The target was the EH domain of UBA domain-containing protein 8 from Schizosaccharomyces pombe.

Target sequence: ERSEYEKEFRENLRGHEDSARPGCMPSSIAKPILLKSSLHYAVLAQIWNLADSAHVGYLEMYQYVIARHLVAICKQYNLIHLPRSLPADVIESAKSE

Starting nanobody, numbered sequentially along the chain: QVQLQESGGGLVQPGGSLRLSCAASGFTISDSLMSWVRQAPGEGREWVSYILRYGSLIYYADSVKGRFTIARDNVKNTLYLLMDSLKSDDTAVYYCARRLPRGELTPENNDNTVWGQGTQVTVSS

Structure prediction before any mutation:
């Protein structure tokens, strides 16, 4: 699953990279992907805020992986509320390769 | 059969503390999304807190953040809600709930949630 999301990141970023932010997916690419989940966009906004915690308008690969996992969890359990921040161990797990 | 039984409610003064317990049977609580939901008189149900399977994510409503703590005892198969600094606005029936994954429906509901019967918490001076 993680490797599938990493593949998605690379494939959707190909040809759309911002030269000022190499290896980062801009929100203009990432947000439409998340919208395909059919989750209510208030839920997607919470997911985005957890993934783009610095509010910079783009995602690194590990942040994209976090967002995709949160989408899956929210769909699986029909969740409408998420915490306002992620625990450090969740973030570090997403960064490891 | 999956069953949830809440206990630990009661009458308490503002600023007081209570510990709610939810004994689970018919499933292992560590494998489930477990939650506390409350309903005040004349109001809808409010999600107070949940803990994702294996403890990976914990949610608290803004109204209780910093005052309430959700905890799980896997040996006793029991979910807890530790409530500190209680306020009159916390007066409600508190329900333990198991959120089922989408596609696991029960005959009792369409929202994929299994509910306990509730325990009353009353905060009154």
């Amino acid at each position: 699953e993680r490797s599938e999301y990493e593949k998605e990141f690379r494939e959707n970023l190909r040809g759309h990279e911002d030269s000022a932010r190499p290896g980062c997916m801009p929100s203009s690419i990432a947000k439409p992907i998340l919208l395909k989940s059919s989750l209510h966009y208030a839920v997607l906004a919470q997911i985005w805020n957890l993934a783009d915690s610095a509010h910079v308008g783009y995602l690194e690969m590990y942040q994209y992986v976090i967002a995709r996992h949160l989408v899956a969890i929210c769909k699986q359990y029909n969740l409408i509320h998420l915490p306002r921040s992620l625990p450090a161990d969740v973030i570090e797990s997403a960064k490891s390769e | 059969q999956v069953q949830l039984q809440e206990s630990g409610g009661g009458l308490v003064q503002p600023g007081g503390s209570l510990r709610l317990s939810c004994a689970a049977s018919g499933f292992t609580i560590s494998d489930s999304l477990m939650s506390w939901v409350r309903q005040a008189p004349g109001e809808g149900r409010e999600w107070v807190s949940y803990i994702l399977r294996y403890g990976s994510l914990i949610y608290y409503a803004d109204s209780v953040k910093g005052r309430f703590t959700i905890a799980r005892d896997n040996v006793k198969n029991t979910l807890y809600l530790l409530m500190d600094s209680l306020k009159s606005d916390d007066t409600a029936v508190y329900y333990c709930a198991r959120r089922l994954p989408r596609g696991e429906l029960t005959p009792e509901n369409n929202d994929n949630t299994v509910w306990g019967q509730g325990t009353q918490v009353t905060v009154s001076s």

All structures and binding outcomes here were computed, not measured.

The first variant swapped Y to I at position 50 and Y to S at position 59 in CDR2, and R to Y at position 102 in CDR3. The tyrosines had covered target L79 and H81 through P83, while the arginine had hydrogen-bonded to target K75 and Q76. In predicted binding, the variant was impaired, and the starting design remained the running best. No reliable pose emerged to show which swap mattered.

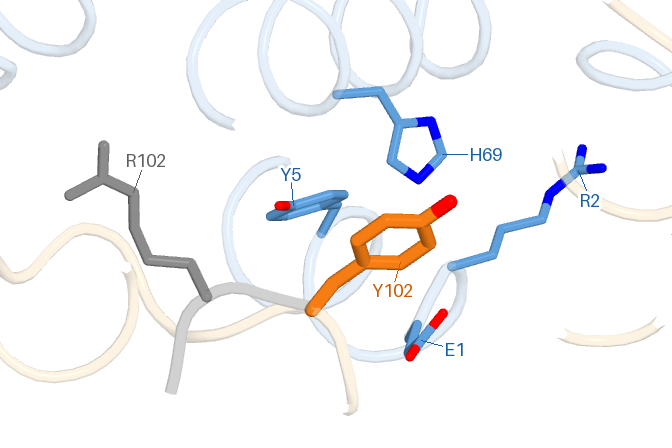
R to Y at position 102, with the old binder overlaid on the new pose, the old side chain gray, the new one orange, and target E1, R2, Y5 and H69 blue. In every panel, a dashed line is a polar contact in that particular model; the text counts only contacts that most of the models share.

Swapping P to D at position 101 replaced a CDR3 proline that had rested against target Q76 and Y77. Once it was made, the binder was expected to grip more loosely. The pose was uncertain, but a charged side chain may have been a poor substitute for a rigid, nonpolar ring.

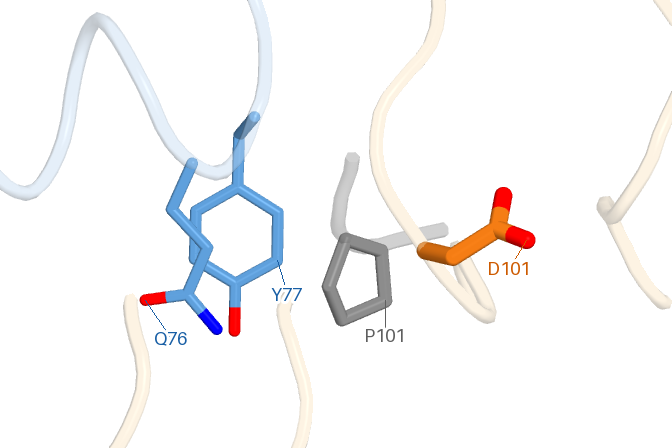
P to D at position 101, with target Q76 and Y77.

Next came Y to T at position 54 in CDR2, with R to N at position 99 and D to E at position 111 in CDR3. Only the arginine had made steady contact, lying against target Y77 and hydrogen-bonding to its backbone. There was reason to expect weaker binding. Without a dependable pose, the cause stayed open.

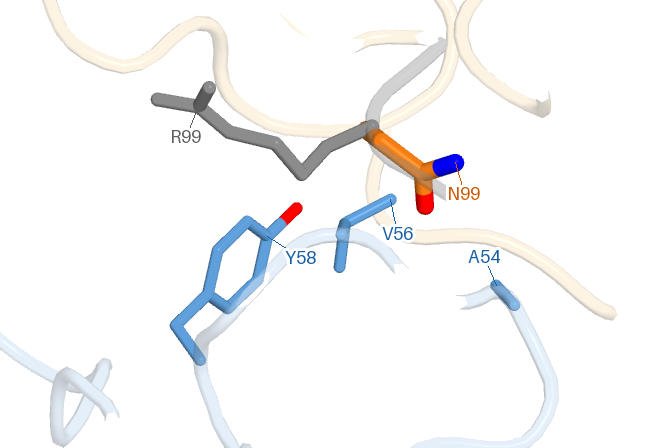
R to N at position 99, overlaid in the new pose, with target A54, V56 and Y58.

Swapping G to L at position 55 added a side chain where CDR2 had made no lasting contact. Predicted binding afterward was far stronger, and the variant became the running best. The leucine settled against target L70 and I73, as did binder L57. Binder Y54 gained a hydrogen bond to target H69, while binder L52 left target I73. Burying this hydrophobic helix face probably drove the gain.

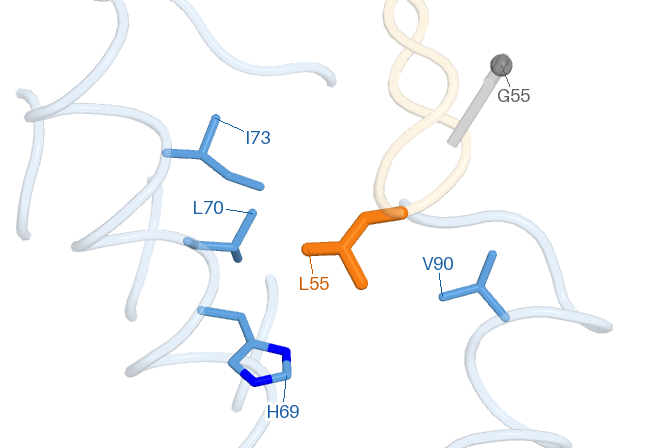
G to L at position 55, overlaid in the new pose, with target H69, L70, I73 and V90.

In CDR3, N to I at position 112 replaced a residue that had grazed target Y77 and N78. The swap decreased the binder's computed affinity. Isoleucine leaned on target N78, but binder Y59 lost target L82 and P83, suggesting that a local gain had cost packing elsewhere.

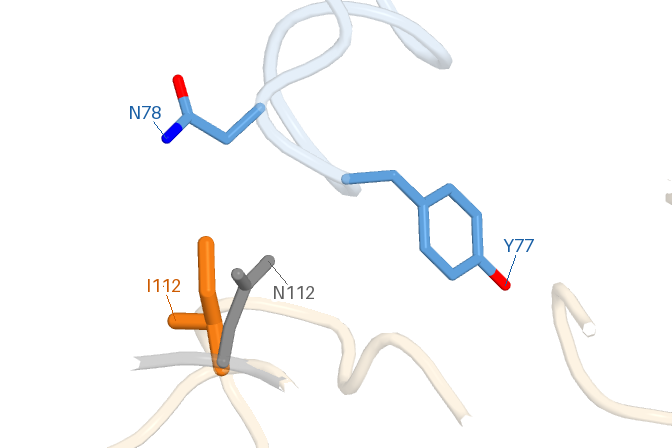
N to I at position 112, with target Y77 and N78.

Another variant combined L to V at position 55, L to Y at position 57 and P to Y at position 101. The CDR2 leucines had shared target L70 and I73, and the proline had met target Q76 and Y77. Placed in the running best, these swaps shifted modelled binding very unfavorably. The binder could not be placed reliably, though disturbed leucine packing was a plausible cause.

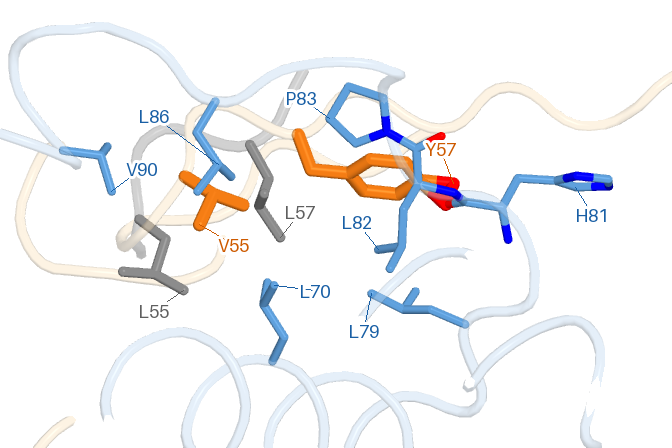
L to Y at position 57 and L to V at position 55, with target L70, L79, P83 and L86.

The swaps Y to T at position 50, L to V at position 57 and I to F at position 58 all lay in CDR2. The tyrosine had engaged target L79 and H81, the leucine had covered target L70, I73 and P83, and the isoleucine had skimmed that same proline. In predicted binding, the variant was severely impaired. Its pose was unresolved, but the shorter side chains at 50 and 57 may have failed to reach their partners.

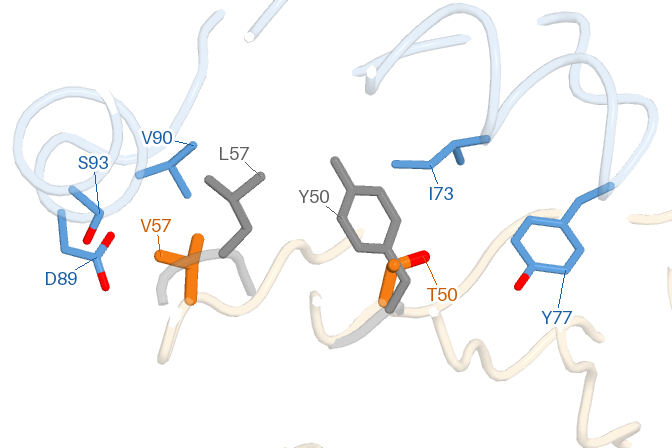
L to V at position 57 and Y to T at position 50, overlaid in the new pose, with target I73, Y77, D89 and V90.

In CDR1, D to Y at position 31 and L to W at position 33 accompanied the CDR2 swap Y to L at position 50. The aspartate had lacked a steady partner, whereas the other two had shared target L79. With these swaps made, the binder was expected to hold on far more loosely. No trustworthy pose resulted, so crowding by tryptophan and loss of the tyrosine's hydrogen bond remained conjectures.

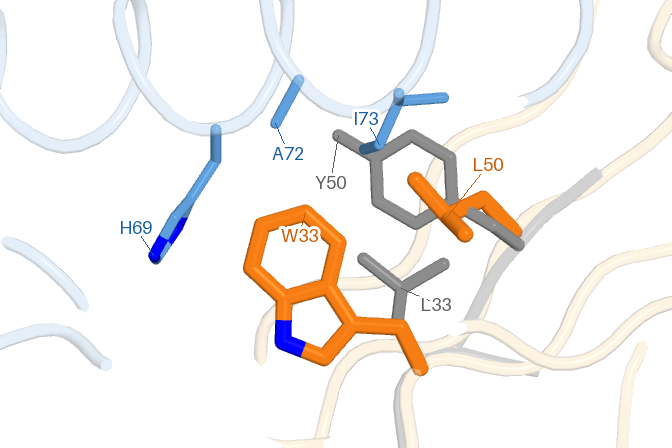
L to W at position 33 and Y to L at position 50, overlaid in the new pose, with target H69, A72 and I73.

The next variant carried L to Y at position 55, S to G at position 56 and N to G at position 110. The leucine had touched target L70 and I73, the serine target P87, and the CDR3 asparagine nothing consistently. There was reason to expect about the same binding, and the running best was kept. The tyrosine met target I66, I73 and V90 and hydrogen-bonded to H69, while CDR3 gained contacts with target A72, K75 and Q76. Binder Y54 lost its hydrogen bond and, like binder L57, left target I73, so gains and losses may have cancelled.

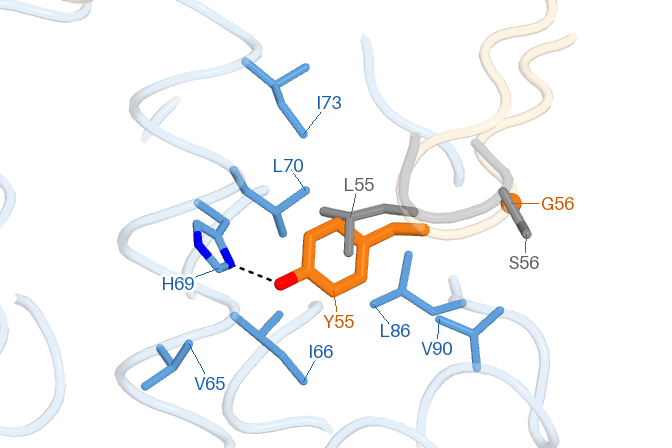
L to Y at position 55 and S to G at position 56, with target I66, H69, I73 and V90.

Swapping Y to Q at position 59 removed a ring that had lain along the target loop at H81, L82 and P83. Computed binding afterward was weaker. Glutamine kept those neighbors and hydrogen-bonded to the L82 backbone, but binder L55 lost its packing with target I73, and binder R99 with target Y77. The new bond apparently could not replace a broad aromatic surface.

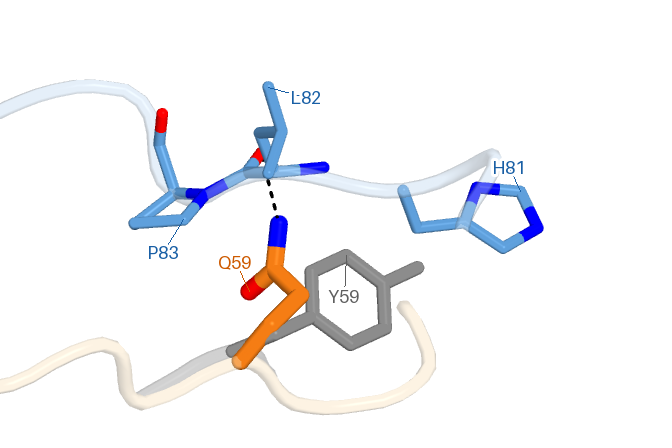
Y to Q at position 59, with target H81, L82 and P83.

Then Y to A at position 54 was combined with R to N at position 99 and D to E at position 111. The tyrosine had engaged target H69 and I73, the arginine had bonded to the backbone of target Y77 and N78, and the aspartate had no regular partner. Together the swaps slightly increased predicted affinity, giving a new running best. Alanine still touched target I73, but asparagine only brushed target Y77, and binder P101 lost its packing. These contacts did not explain the gain. The same swaps at 99 and 111 had fared worse alongside binder T54 and G55, suggesting that context mattered.

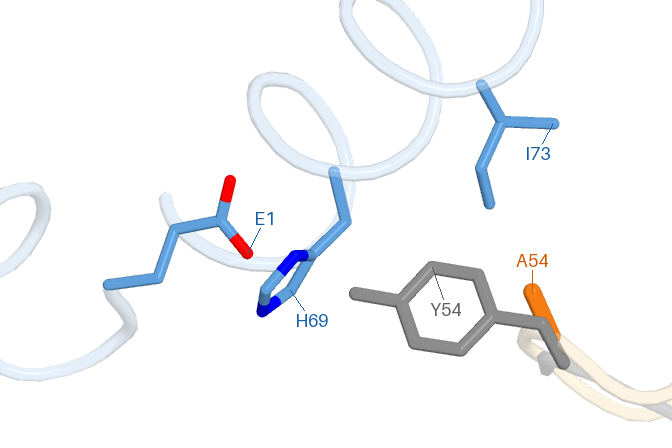
Y to A at position 54, with target E1, H69 and I73.

Within CDR2, Y to M at position 50 joined A to L at position 54 and Y to S at position 59. Both tyrosines had contacted target H81, the first also L79, and the alanine had touched target I73. In the running best, these swaps shifted predicted binding sharply for the worse. The geometry was uncertain, but the result again suggested a need for the tyrosines.

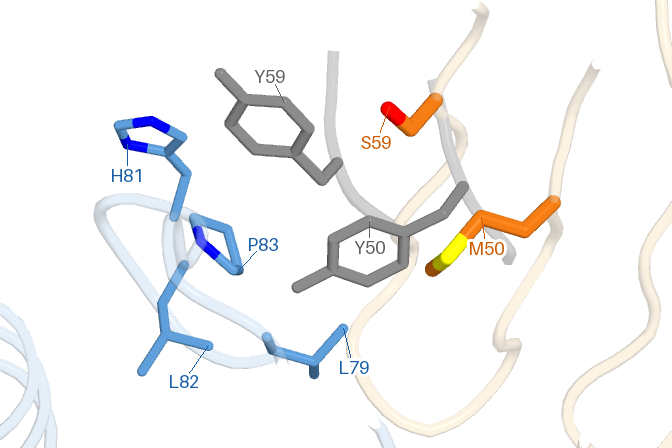
Y to M at position 50 and Y to S at position 59, with target L79, H81, L82 and P83.

A further variant made the swaps L to F at position 52, S to G at position 56 and N to R at position 99. The CDR2 leucine had pressed on target Y77, which the asparagine only brushed, and the serine had grazed target P87 and V90. In modelled binding, the variant was slightly improved, and it became the running best. Phenylalanine bridged target I73 and Y77, arginine recovered its bond to the Y77 backbone, and binder P101 regained its packing. Either the larger ring or the restored arginine could have helped, but no swap was tested alone.

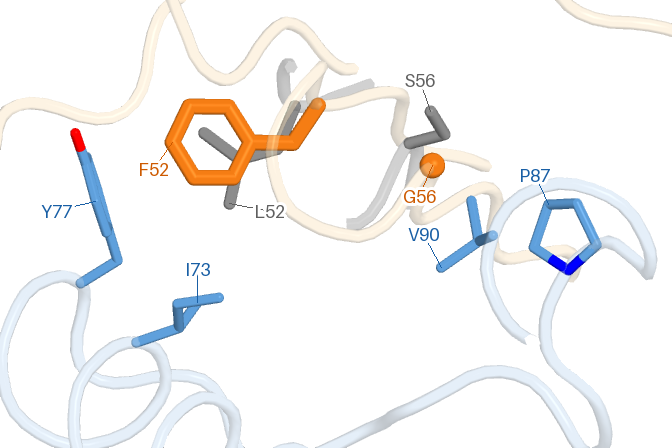
L to F at position 52 and S to G at position 56, with target I73, Y77, P87 and V90.

Swapping I to M at position 58 altered a residue in glancing contact with target P83. Once it was made, a looser grip was predicted. Methionine remained just as peripheral, but binder L55 lost target H69 and I73, hinting that the isoleucine had helped position CDR2.

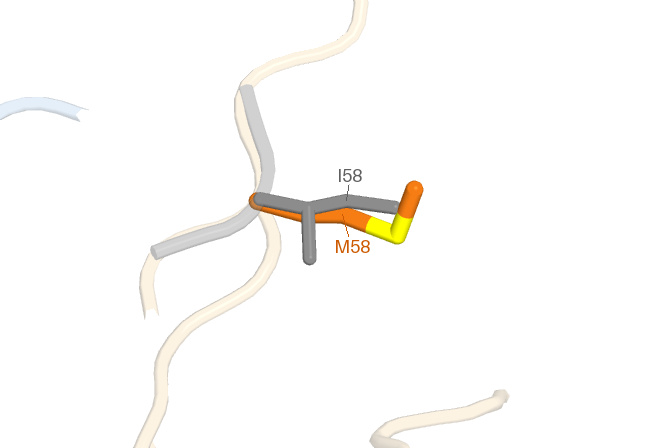
I to M at position 58, with no target residue near enough to draw.

Larger side chains came with A to I at position 54, L to W at position 55 and N to Y at position 112. The alanine had touched target I73, the leucine target H69, L70 and I73, and the asparagine had skimmed target Y77 and N78. There was reason to expect much weaker binding. Tryptophan reached target I66, L86 and V90 but left I73, while binder Y50, F52 and L57 lost target L79, I73 and L70, respectively. The combined bulk may have displaced established packing.

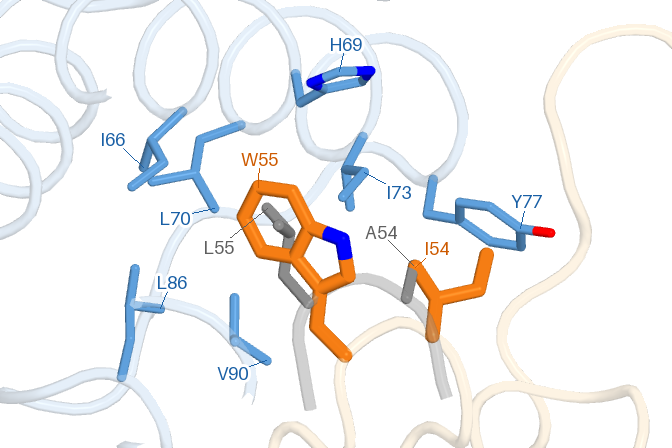
L to W at position 55 and A to I at position 54, with target I66, H69, L70, I73 and V90.

Another variant joined G to F at position 56, R to Y at position 99 and L to I at position 100. The arginine had bonded to target Y77, while the glycine had lightly touched target P87 and V90, and the leucine target Q76 and Y77. Predicted binding afterward was far weaker, with no clear pose. Because the arginine had been dispensable once, newly introduced bulk seemed a likelier cause than its loss alone.

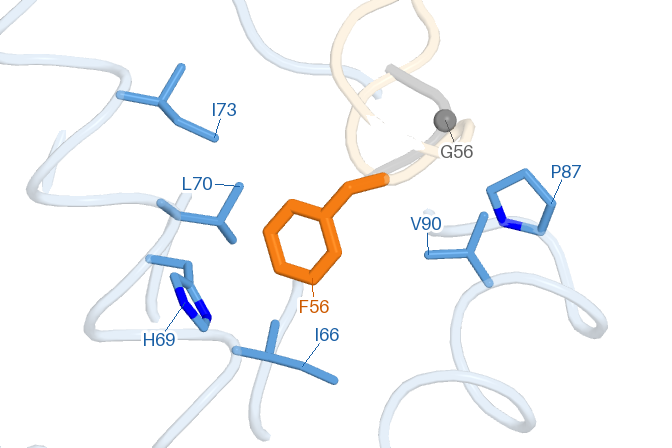
G to F at position 56, with target L70, I73, P87 and V90.

The swaps L to V at position 57, Y to L at position 59 and P to L at position 101 were made together. The leucine had covered target L70, I73 and P83, the tyrosine target H81 through P83, and the proline target Q76 and Y77. The combination greatly decreased computed affinity. No dependable pose emerged, but hydrophobic character without matching shape appeared insufficient.

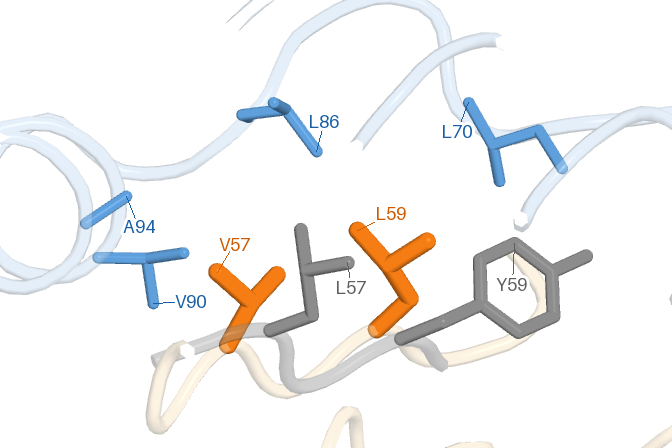
L to V at position 57 and Y to L at position 59, with target L70, L86, V90 and A94.

The best design overall carried F52, A54, L55, G56 and E111 in place of the starting residues. It was predicted to bind far better than the starting nanobody, with moderate confidence in the modelled interface.

Its sequence: QVQLQESGGGLVQPGGSLRLSCAASGFTISDSLMSWVRQAPGEGREWVSYIFRALGLIYYADSVKGRFTIARDNVKNTLYLLMDSLKSDDTAVYYCARRLPRGELTPENNENTVWGQGTQVTVSS

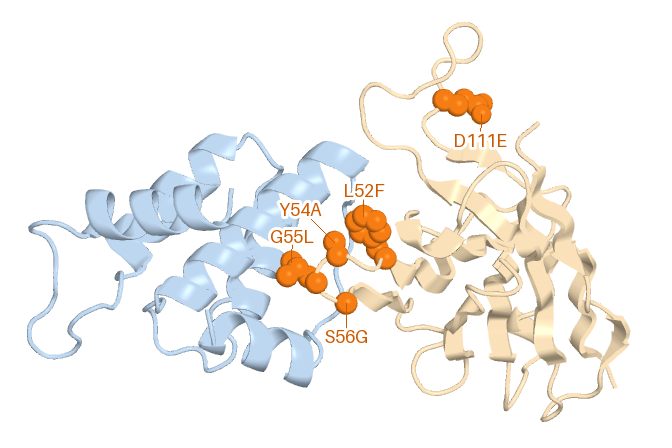
The final complex, with the target pale blue, the binder pale orange and side chains differing from the start as orange spheres.

The predictions favored fitted hydrophobic cover for the target helix at L70 and I73. Leucine at binder position 55 gave the clearest gain, supported by L57 and accompanied by F52 and small residues at 54 and 56. The target loop from L79 to P83 was best served by tyrosines at binder positions 50 and 59. Around target K75 to Y77, the favored design kept binder L33 and P101 for packing and R99 and R102 for hydrogen bonds to the backbone, although R99 was replaceable in one setting. The salt bridge from binder D62 to target R84 persisted but was never tested.

The predictions disfavored aspartate at binder position 101, glutamine at 59, methionine at 58 and isoleucine at 112. Less certainly, since the swaps came in groups, they also argued against replacing binder Y50 or L57, or adding several bulky side chains where the interface already fitted.